# Designing a minibinder against an AlpA family phage regulatory protein

Target, a bacterial AlpA family phage regulatory protein: MHSNEVASQATPAAVIPETGLMRIRQILGDKKRQLPAIIPVSMSTWYAGIKDGRYPRPVRLGRGSVAWRAEDIRRLVEQGVAVGGARG

Starting binder: DKEFKKLMKRFFKLLLKEDRPPLSEDGQKEIIKKKLKMSEEEADDFYENMMYQMFQNPPMAKVLREMAKKNGGELDFDKEAVKLLLKYLKEQ

Folding the sequences together gives this model.
């Protein structure tokens, strides 16, 4: 039994769960911790994009903590979002 | 909330007391763990909550954006930035 979805996608299935929540470093990456970026922009750019409606708003986890729904992140990647405004 | 804001003020005051070089995210988390006596998971939560709160506050967000521009997107806290952030936090 073998699925033929070859992993050469820009979003490896192992880093974007099918459902659930993602913290900001799972999304933006962390070079020091060797976490690859899914949306390779700075934290400042990320929050500006949320304000401008380009990136999804987070959900609250309690105690002031926030996270993003995995499906929202997957949608950004699948739409081919011009992340960081490289192409606009 | 009121308790979280109090912890942020304490954290910023700790950053101003010592002569230290750039305070990367990792460096800030080490201070949070050691001085605020938090586990690694709690320090991650505190840092991310703190950043979210600051980005929601316009004058503080401006300070953070300026730091990011100077440092290739990284939020390395120098003393002048921390002084401004503490000032704005107290004004709330």
């Amino acid at each position: 039994m073998h699925s033929n979805e070859v992993a050469s996608q820009a979003t490896p299935a192992a880093v974007i769960p099918e459902t659930g929540l993602m913290r900001i470093r799972q999304i933006l990456g962390d070079k020091k911790r060797q976490l690859p970026a899914i949306i390779p922009v700075s934290m400042s750019t990320w929050y500006a994009g949320i304000k401008d409606g380009r990136y999804p708003r987070p959900v609250r986890l309690g105690r002031g903590s926030v996270a993003w729904r995995a499906e929202d992140i997957r949608r950004l990647v699948e739409q081919g979002v011009a992340v960081g405004g490289a192409r606009g | 909330d009121k308790e979280f804001k109090k912890l942020m003020k304490r954290f910023f005051k700790l950053l101003l007391k010592e002569d230290r070089p750039p305070l990367s995210e990792d460096g800030q988390k080490e201070i949070i763990k050691k001085k605020l006596k938090m586990s690694e998971e709690e320090a991650d939560d505190f840092y991310e909550n703190m950043m979210y709160q600051m980005f929601q506050n316009p004058p503080m967000a401006k300070v953070l954006r300026e730091m990011a521009k100077k440092n290739g997107g990284e939020l390395d806290f120098d003393k002048e930035a921390v002084k401004l952030l503490l000032k704005y936090l107290k004004e709330q």

The structures and binding effects described here were predicted by computer, so they are plausible guesses rather than measurements.

## 1. Tyr52Leu + Asp76Val

This pair was predicted to diminish binding sharply, and the starting design remained the current lead. Binder Tyr52, on helix 3, had rested against target Tyr47, Pro58 and Val66, while loop residue Asp76 had no lasting contact. The edited binder could not be placed reliably, probably because leucine lacks the broad ring that covered this patch.

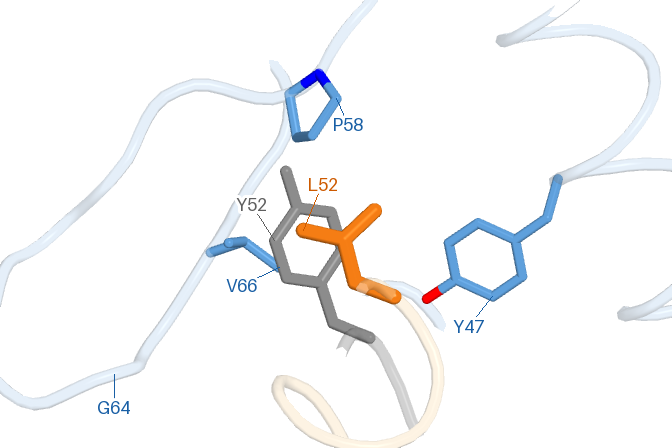
Tyr52Leu beside target Tyr47, Pro58 and Val66, with the old side chain gray, the new one orange and target residues blue. Only one of the repeated predictions is pictured each time, with dashes for its possible hydrogen bonds; only those that persist from model to model count as bonds in the text.

## 2. Asp45Tyr + Glu48Gln

Predicted binding diminished with these helix 3 edits. Binder Asp45 had formed a salt bridge with target Arg23, and Glu48 had leaned on target Ile24. No dependable complex emerged. Removing negative charge near an arginine may have hurt, as may the bulk of tyrosine.

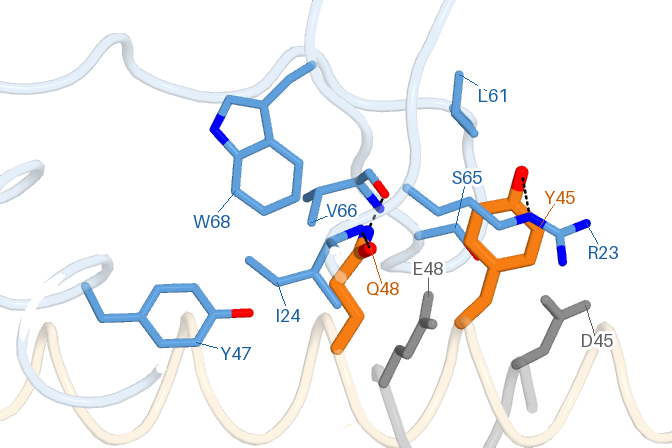
Asp45Tyr and Glu48Gln near target Arg23, Ile24 and Ser65.

## 3. Tyr52Val + Ala68Thr

Together these were predicted to diminish binding greatly, leaving the binder's position uncertain. Valine is short and branched, and presumably could not span the target's Tyr47, Pro58 and Val66 as tyrosine had. Binder Ala68, on helix 4, had only grazed target Ser44, making it the lesser suspect.

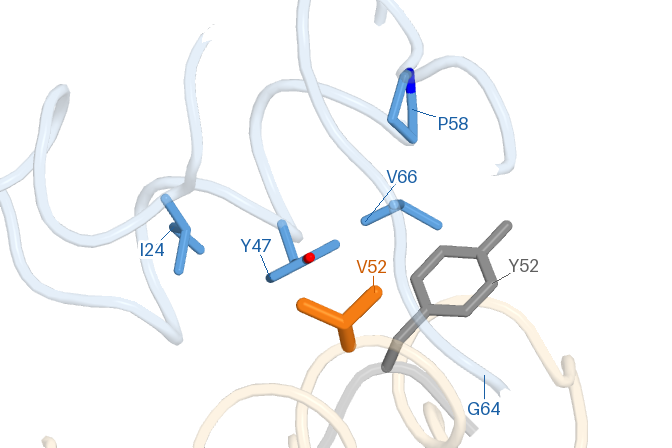
Tyr52Val among target Tyr47, Pro58 and Val66.

## 4. Glu25Gln + Tyr52Arg

This combination was predicted to diminish binding, and it gave no convincing arrangement. Binder Glu25, on helix 2, had no persistent contact to lose. Arginine has ample reach for position 52, but it put a flexible, charged chain in place of a ring, likely a poor trade on a hydrophobic patch close to target Arg60.

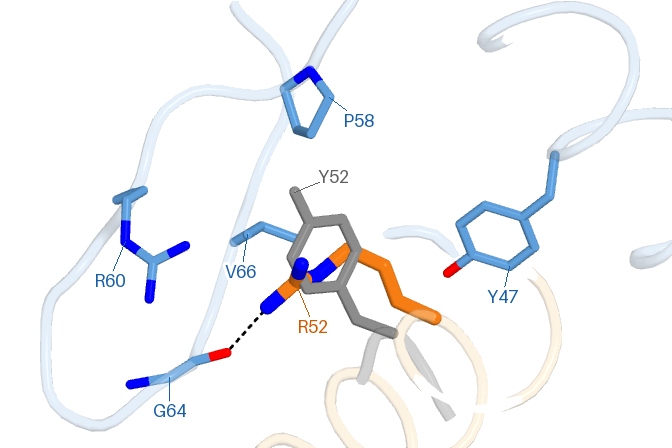
Tyr52Arg with target Tyr47, Pro58, Arg60 and Val66.

## 5. Glu25Val + Asn49Leu + Pro58Glu

These edits were predicted to boost binding, and all were carried into the current lead. On helix 3, binder Asn49 had touched target Gly64 and hydrogen-bonded to Ser65; leucine instead lay against Arg60 and Gly64, where arginine's aliphatic stem could suit it. In the binder's loop, Glu58 reached target Lys51, which proline had not engaged. Val25 stayed clear of the target.

Elsewhere, binder Glu48 gained a backbone hydrogen bond with target Tyr47 and Asp45 met target Ser65, while Tyr52 lost target Val66 and Lys33 approached the like-charged target Lys32. No single edit could be credited.

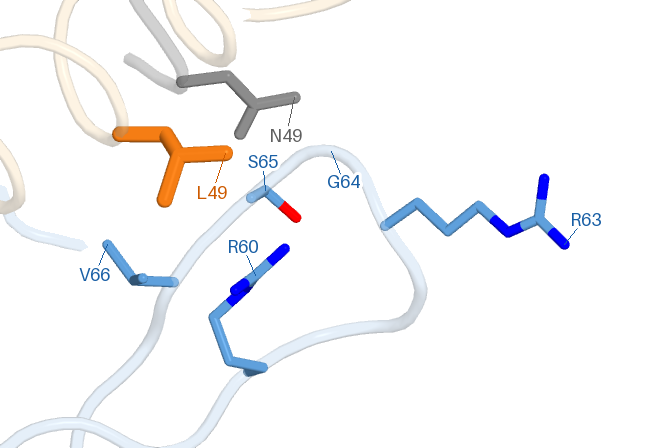
Asn49Leu next to target Arg60, Gly64 and Ser65.

## 6. Lys33Glu + Gly73Ile

The pair was predicted to diminish binding severely, with no trustworthy placement. Reversing the charge of binder Lys33, on helix 2, should have relieved repulsion from target Lys32, so suspicion fell on the other edit. Binder Gly73 had made a backbone hydrogen bond with target Ser44, and its loop may need a conformation that isoleucine cannot adopt.

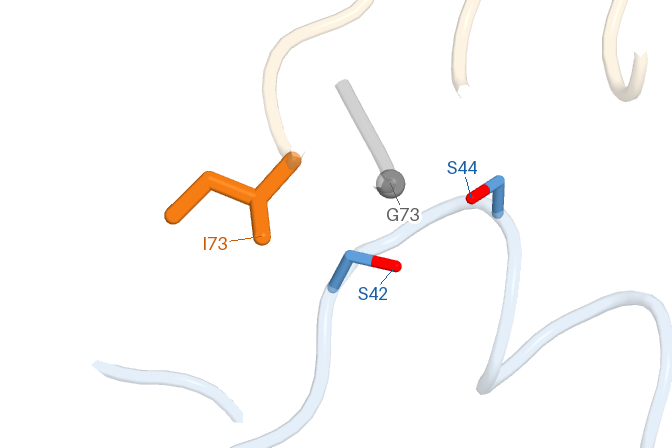
Gly73Ile near target Ser42 and Ser44.

## 7. Phe55Tyr + Ala61Ser

Predicted binding was essentially unchanged, and neither edit was kept. On helix 3, binder Tyr55 preserved phenylalanine's contacts with target Ser44, Tyr47 and Ala48 and added a hydrogen bond to Ser44. Ser61, on helix 4, came to brush target Lys51. Binder Arg65 engaged target Ala48 and Asp52, but Met51 lost target Met43 and Gly73 lost its bond to Ser44, so gains and losses may have cancelled.

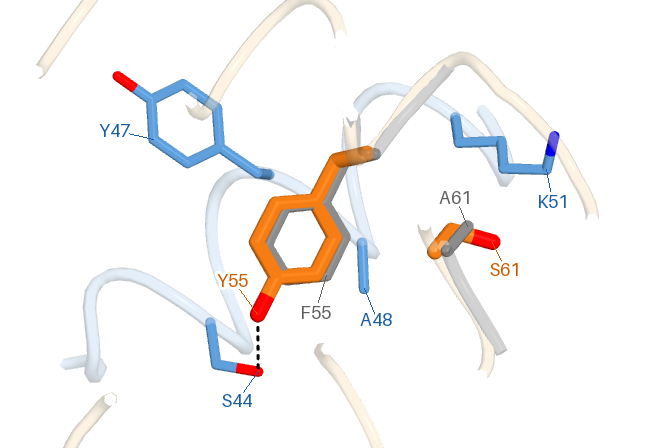
Phe55Tyr and Ala61Ser with target Ser44, Tyr47, Ala48 and Lys51.

## 8. Tyr52His + Phe55Trp + Gln56Ser

A steep drop in predicted binding followed these edits, and the complex became ill defined. Binder Tyr52 and Phe55 had both contacted target Tyr47, with Gln56 lightly touching it and its neighbours. Histidine is smaller and more polar than tyrosine, and tryptophan is bulkier than phenylalanine, so either could have spoiled the fit.

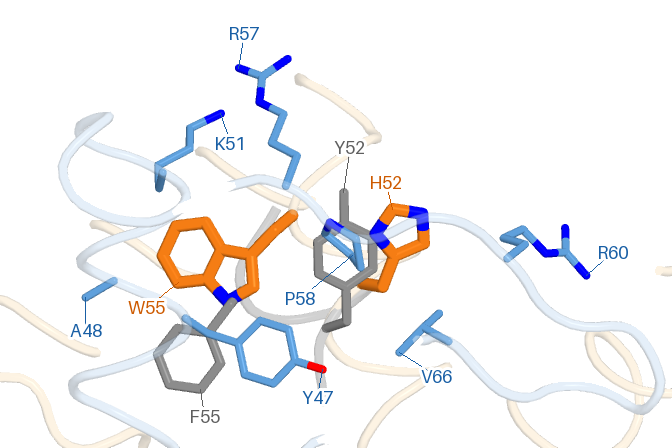
Tyr52His and Phe55Trp around target Tyr47, Ala48 and Pro58.

## 9. Glu40Arg + Tyr52Leu + Arg65Lys

This set was predicted to diminish binding heavily, and no credible complex formed. Binder Glu40, on helix 3, had made salt bridges with target Lys32 and Arg33, which would be expected to repel arginine. Leucine again removed the ring lying against target Tyr47 and Pro58. Binder Arg65 had no stable contact in the current lead, so it probably mattered least.

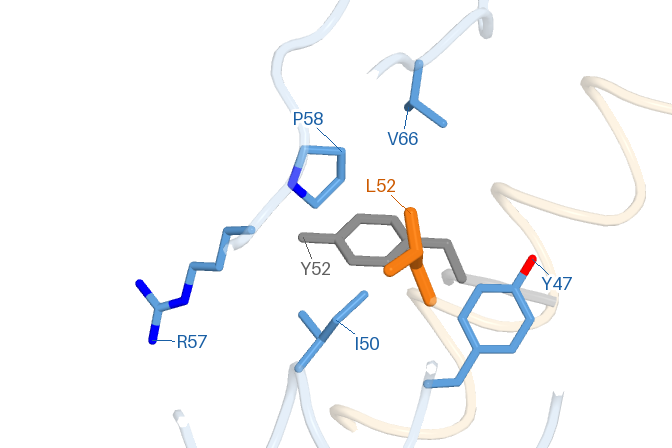
Tyr52Leu facing target Tyr47, Ile50, Arg57 and Pro58.

## 10. Glu40Lys + Phe55Tyr

These edits were predicted to diminish binding strongly, leaving the binding mode unresolved. Phe55Tyr had been tolerated on the same current lead in trial 7, which pointed to Glu40Lys. It likely turned the binder's attraction to target Lys32 and Arg33 into repulsion.

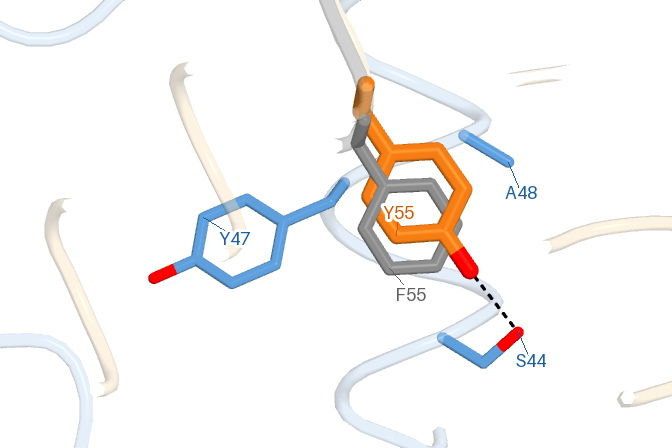
Phe55Tyr against target Ser44, Tyr47 and Ala48.

## 11. Glu40Lys + Glu41Tyr + Phe46Tyr

Here predicted binding diminished drastically, and the binder found no reliable position. Its Glu41 and Phe46, both on helix 3, had merely skimmed target Arg23 and Gly64, respectively. Reversing the charge opposite target Lys32 and Arg33 was again the likeliest cause, perhaps compounded by losing the neighbouring acid.

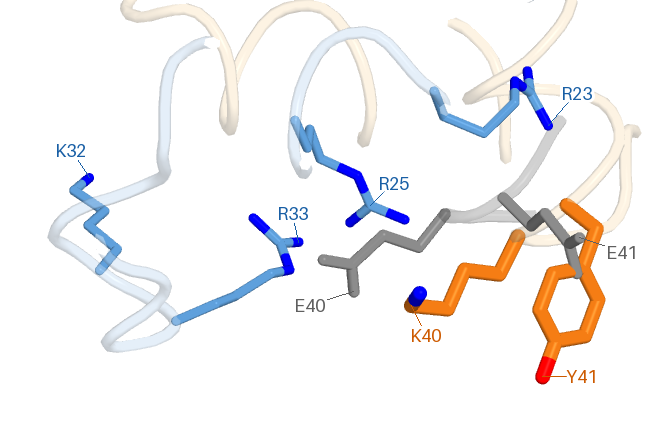
Glu40Lys and Glu41Tyr near target Arg23, Arg25, Lys32 and Arg33.

## 12. Asp45Gly + Met50Phe

This pair was predicted to boost binding and gave the new current lead. Glycine surrendered the salt bridge with target Arg23, retaining only faint contact with Arg23, Gly64 and Ser65. However, binder Phe46 gained a backbone-to-backbone hydrogen bond with target Gly64, and Lys33 no longer sat close to target Lys32.

Removing the side chain may have let helix 3 settle closer, which would also fit the earlier setback with tyrosine there. Neither residue at binder position 50 held a target contact, though phenylalanine could have acted through the fold.

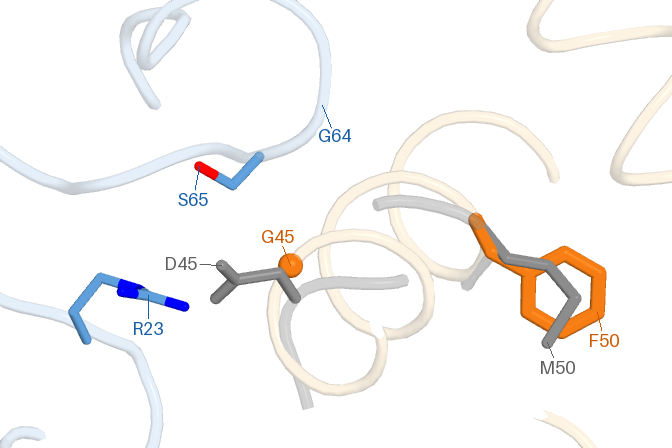
Asp45Gly and Met50Phe, with target Arg23, Gly64 and Ser65.

## 13. Leu49Met + Tyr52Arg + Leu75Asn

The combination was predicted to diminish binding substantially and yielded no well-defined complex. Binder Leu49 had lain against target Arg60 and Gly64, Tyr52 against Tyr47 and Pro58, and loop residue Leu75 against Ser44. Losing the ring at 52 fitted earlier trials, although the more flexible methionine and the polar asparagine may have contributed.

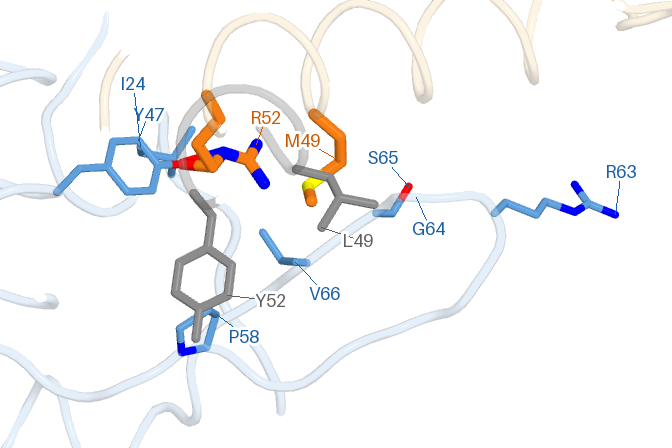
Leu49Met and Tyr52Arg beside target Tyr47, Pro58 and Gly64.

## 14. Gly45Asp + Glu58Pro

Restoring these starting residues was predicted to diminish binding. Binder Asp45 recovered its salt bridge with target Arg23 and its contact with Ser65, but the backbone bond between binder Phe46 and target Gly64 disappeared. Pro58 only grazed target Lys51, where glutamate had formed a salt bridge. The regained charge pair apparently did not repay these losses.

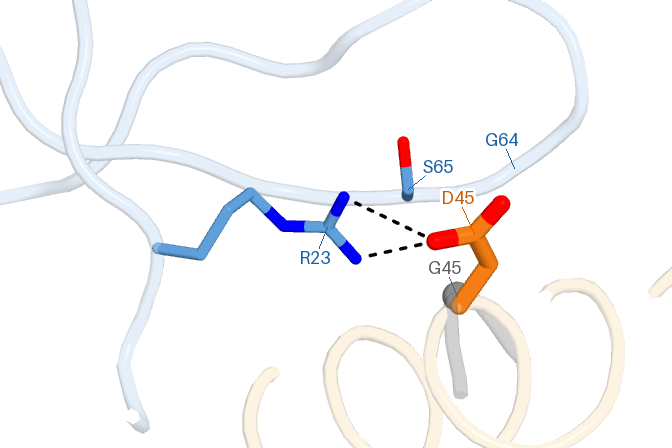
Gly45Asp close to target Arg23, Gly64 and Ser65.

## 15. Leu14Ala + Val63Ile

These edits were predicted to boost binding and joined the current lead. Neither binder position, on helices 1 and 4 respectively, held a target contact before or after, so any effect was presumably indirect.

Binder Val25 now met target Met43, Glu40 bridged to target Lys32, and Gln56 hydrogen-bonded to the backbone of target Tyr47. Meanwhile, the binder lost Phe46's backbone bond to Gly64, Glu58's salt bridge with Lys51 and Leu75's contact with Ser44. This exchange did not clearly explain the gain.

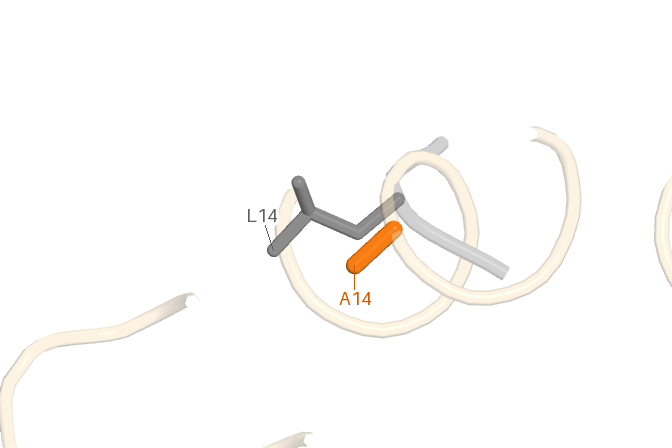
Leu14Ala, with no target residue near enough to be drawn.

## 16. Gly45Asp + Phe46Ala + Tyr47Lys

These helix 3 edits were predicted to diminish binding markedly, and the binder's placement became doubtful. Binder Tyr47 had rested on target Met43, a hydrophobic partner poorly suited to lysine. Aspartate added bulk back near target Arg23 and Ser65, and alanine removed a ring that had brushed target Gly64. Any of these may have contributed.

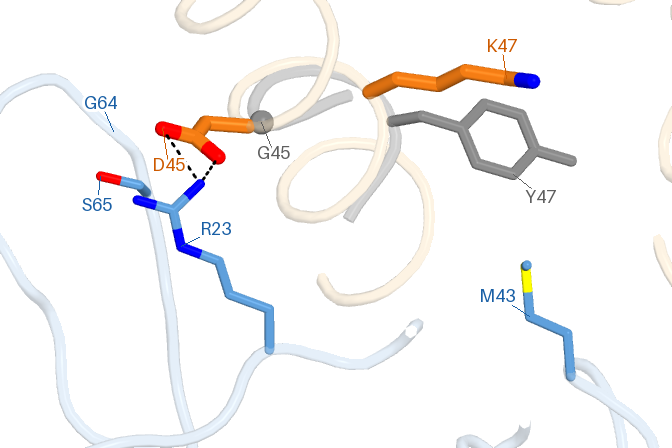
Gly45Asp and Tyr47Lys with target Arg23, Met43, Gly64 and Ser65.

## What this target wants from a binder

The best design came from trial 15 and was predicted to bind far better than the start, with a confidently modelled interface. It carried Leu14Ala + Glu25Val + Asp45Gly + Asn49Leu + Met50Phe + Pro58Glu + Val63Ile.

Final binder: DKEFKKLMKRFFKALLKEDRPPLSVDGQKEIIKKKLKMSEEEADGFYELFMYQMFQNEPMAKILREMAKKNGGELDFDKEAVKLLLKYLKEQ

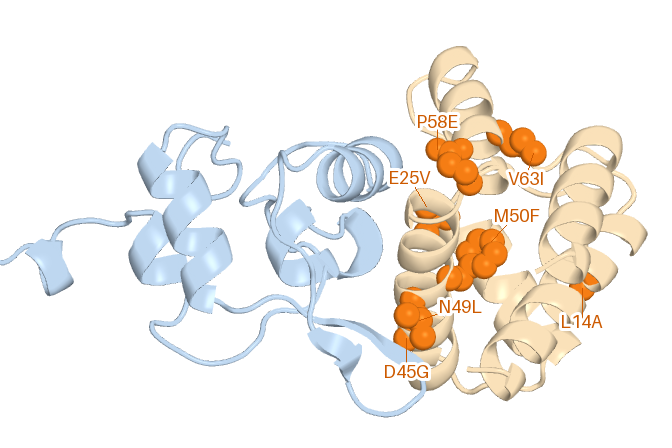
The final complex, with the target pale blue, the binder pale orange and side chains that differ from the start as orange spheres.

The predictions favored aromatic rings on helix 3 around target Tyr47. Binder Tyr52 also contacted target Ile50 and Pro58 and hydrogen-bonded to Arg57, while position 55 accepted phenylalanine or tyrosine against target Ser44 and Ala48. Hydrophobic binder residues Val25, Tyr47 and Met51 covered target Met43, and Leu49 lay against target Arg60 and Gly64.

They also favored acids facing the target's basic patch: binder Glu40 paired with Lys32 and Arg33, Asp44 with Arg25 and Arg33, and Glu48 with Arg23 and Arg25. On the opposite charge, binder Arg65 paired with target Asp52. Binder Gln56 and Gly73 added hydrogen bonds to target Tyr47 and Ser44, respectively.

Because edits always came in groups, preferences at single positions remained inferences. With that caution, the predictions favored glycine at binder positions 45 and 73, and argued against replacing Tyr52, putting lysine at 47, or placing a positive charge at 40.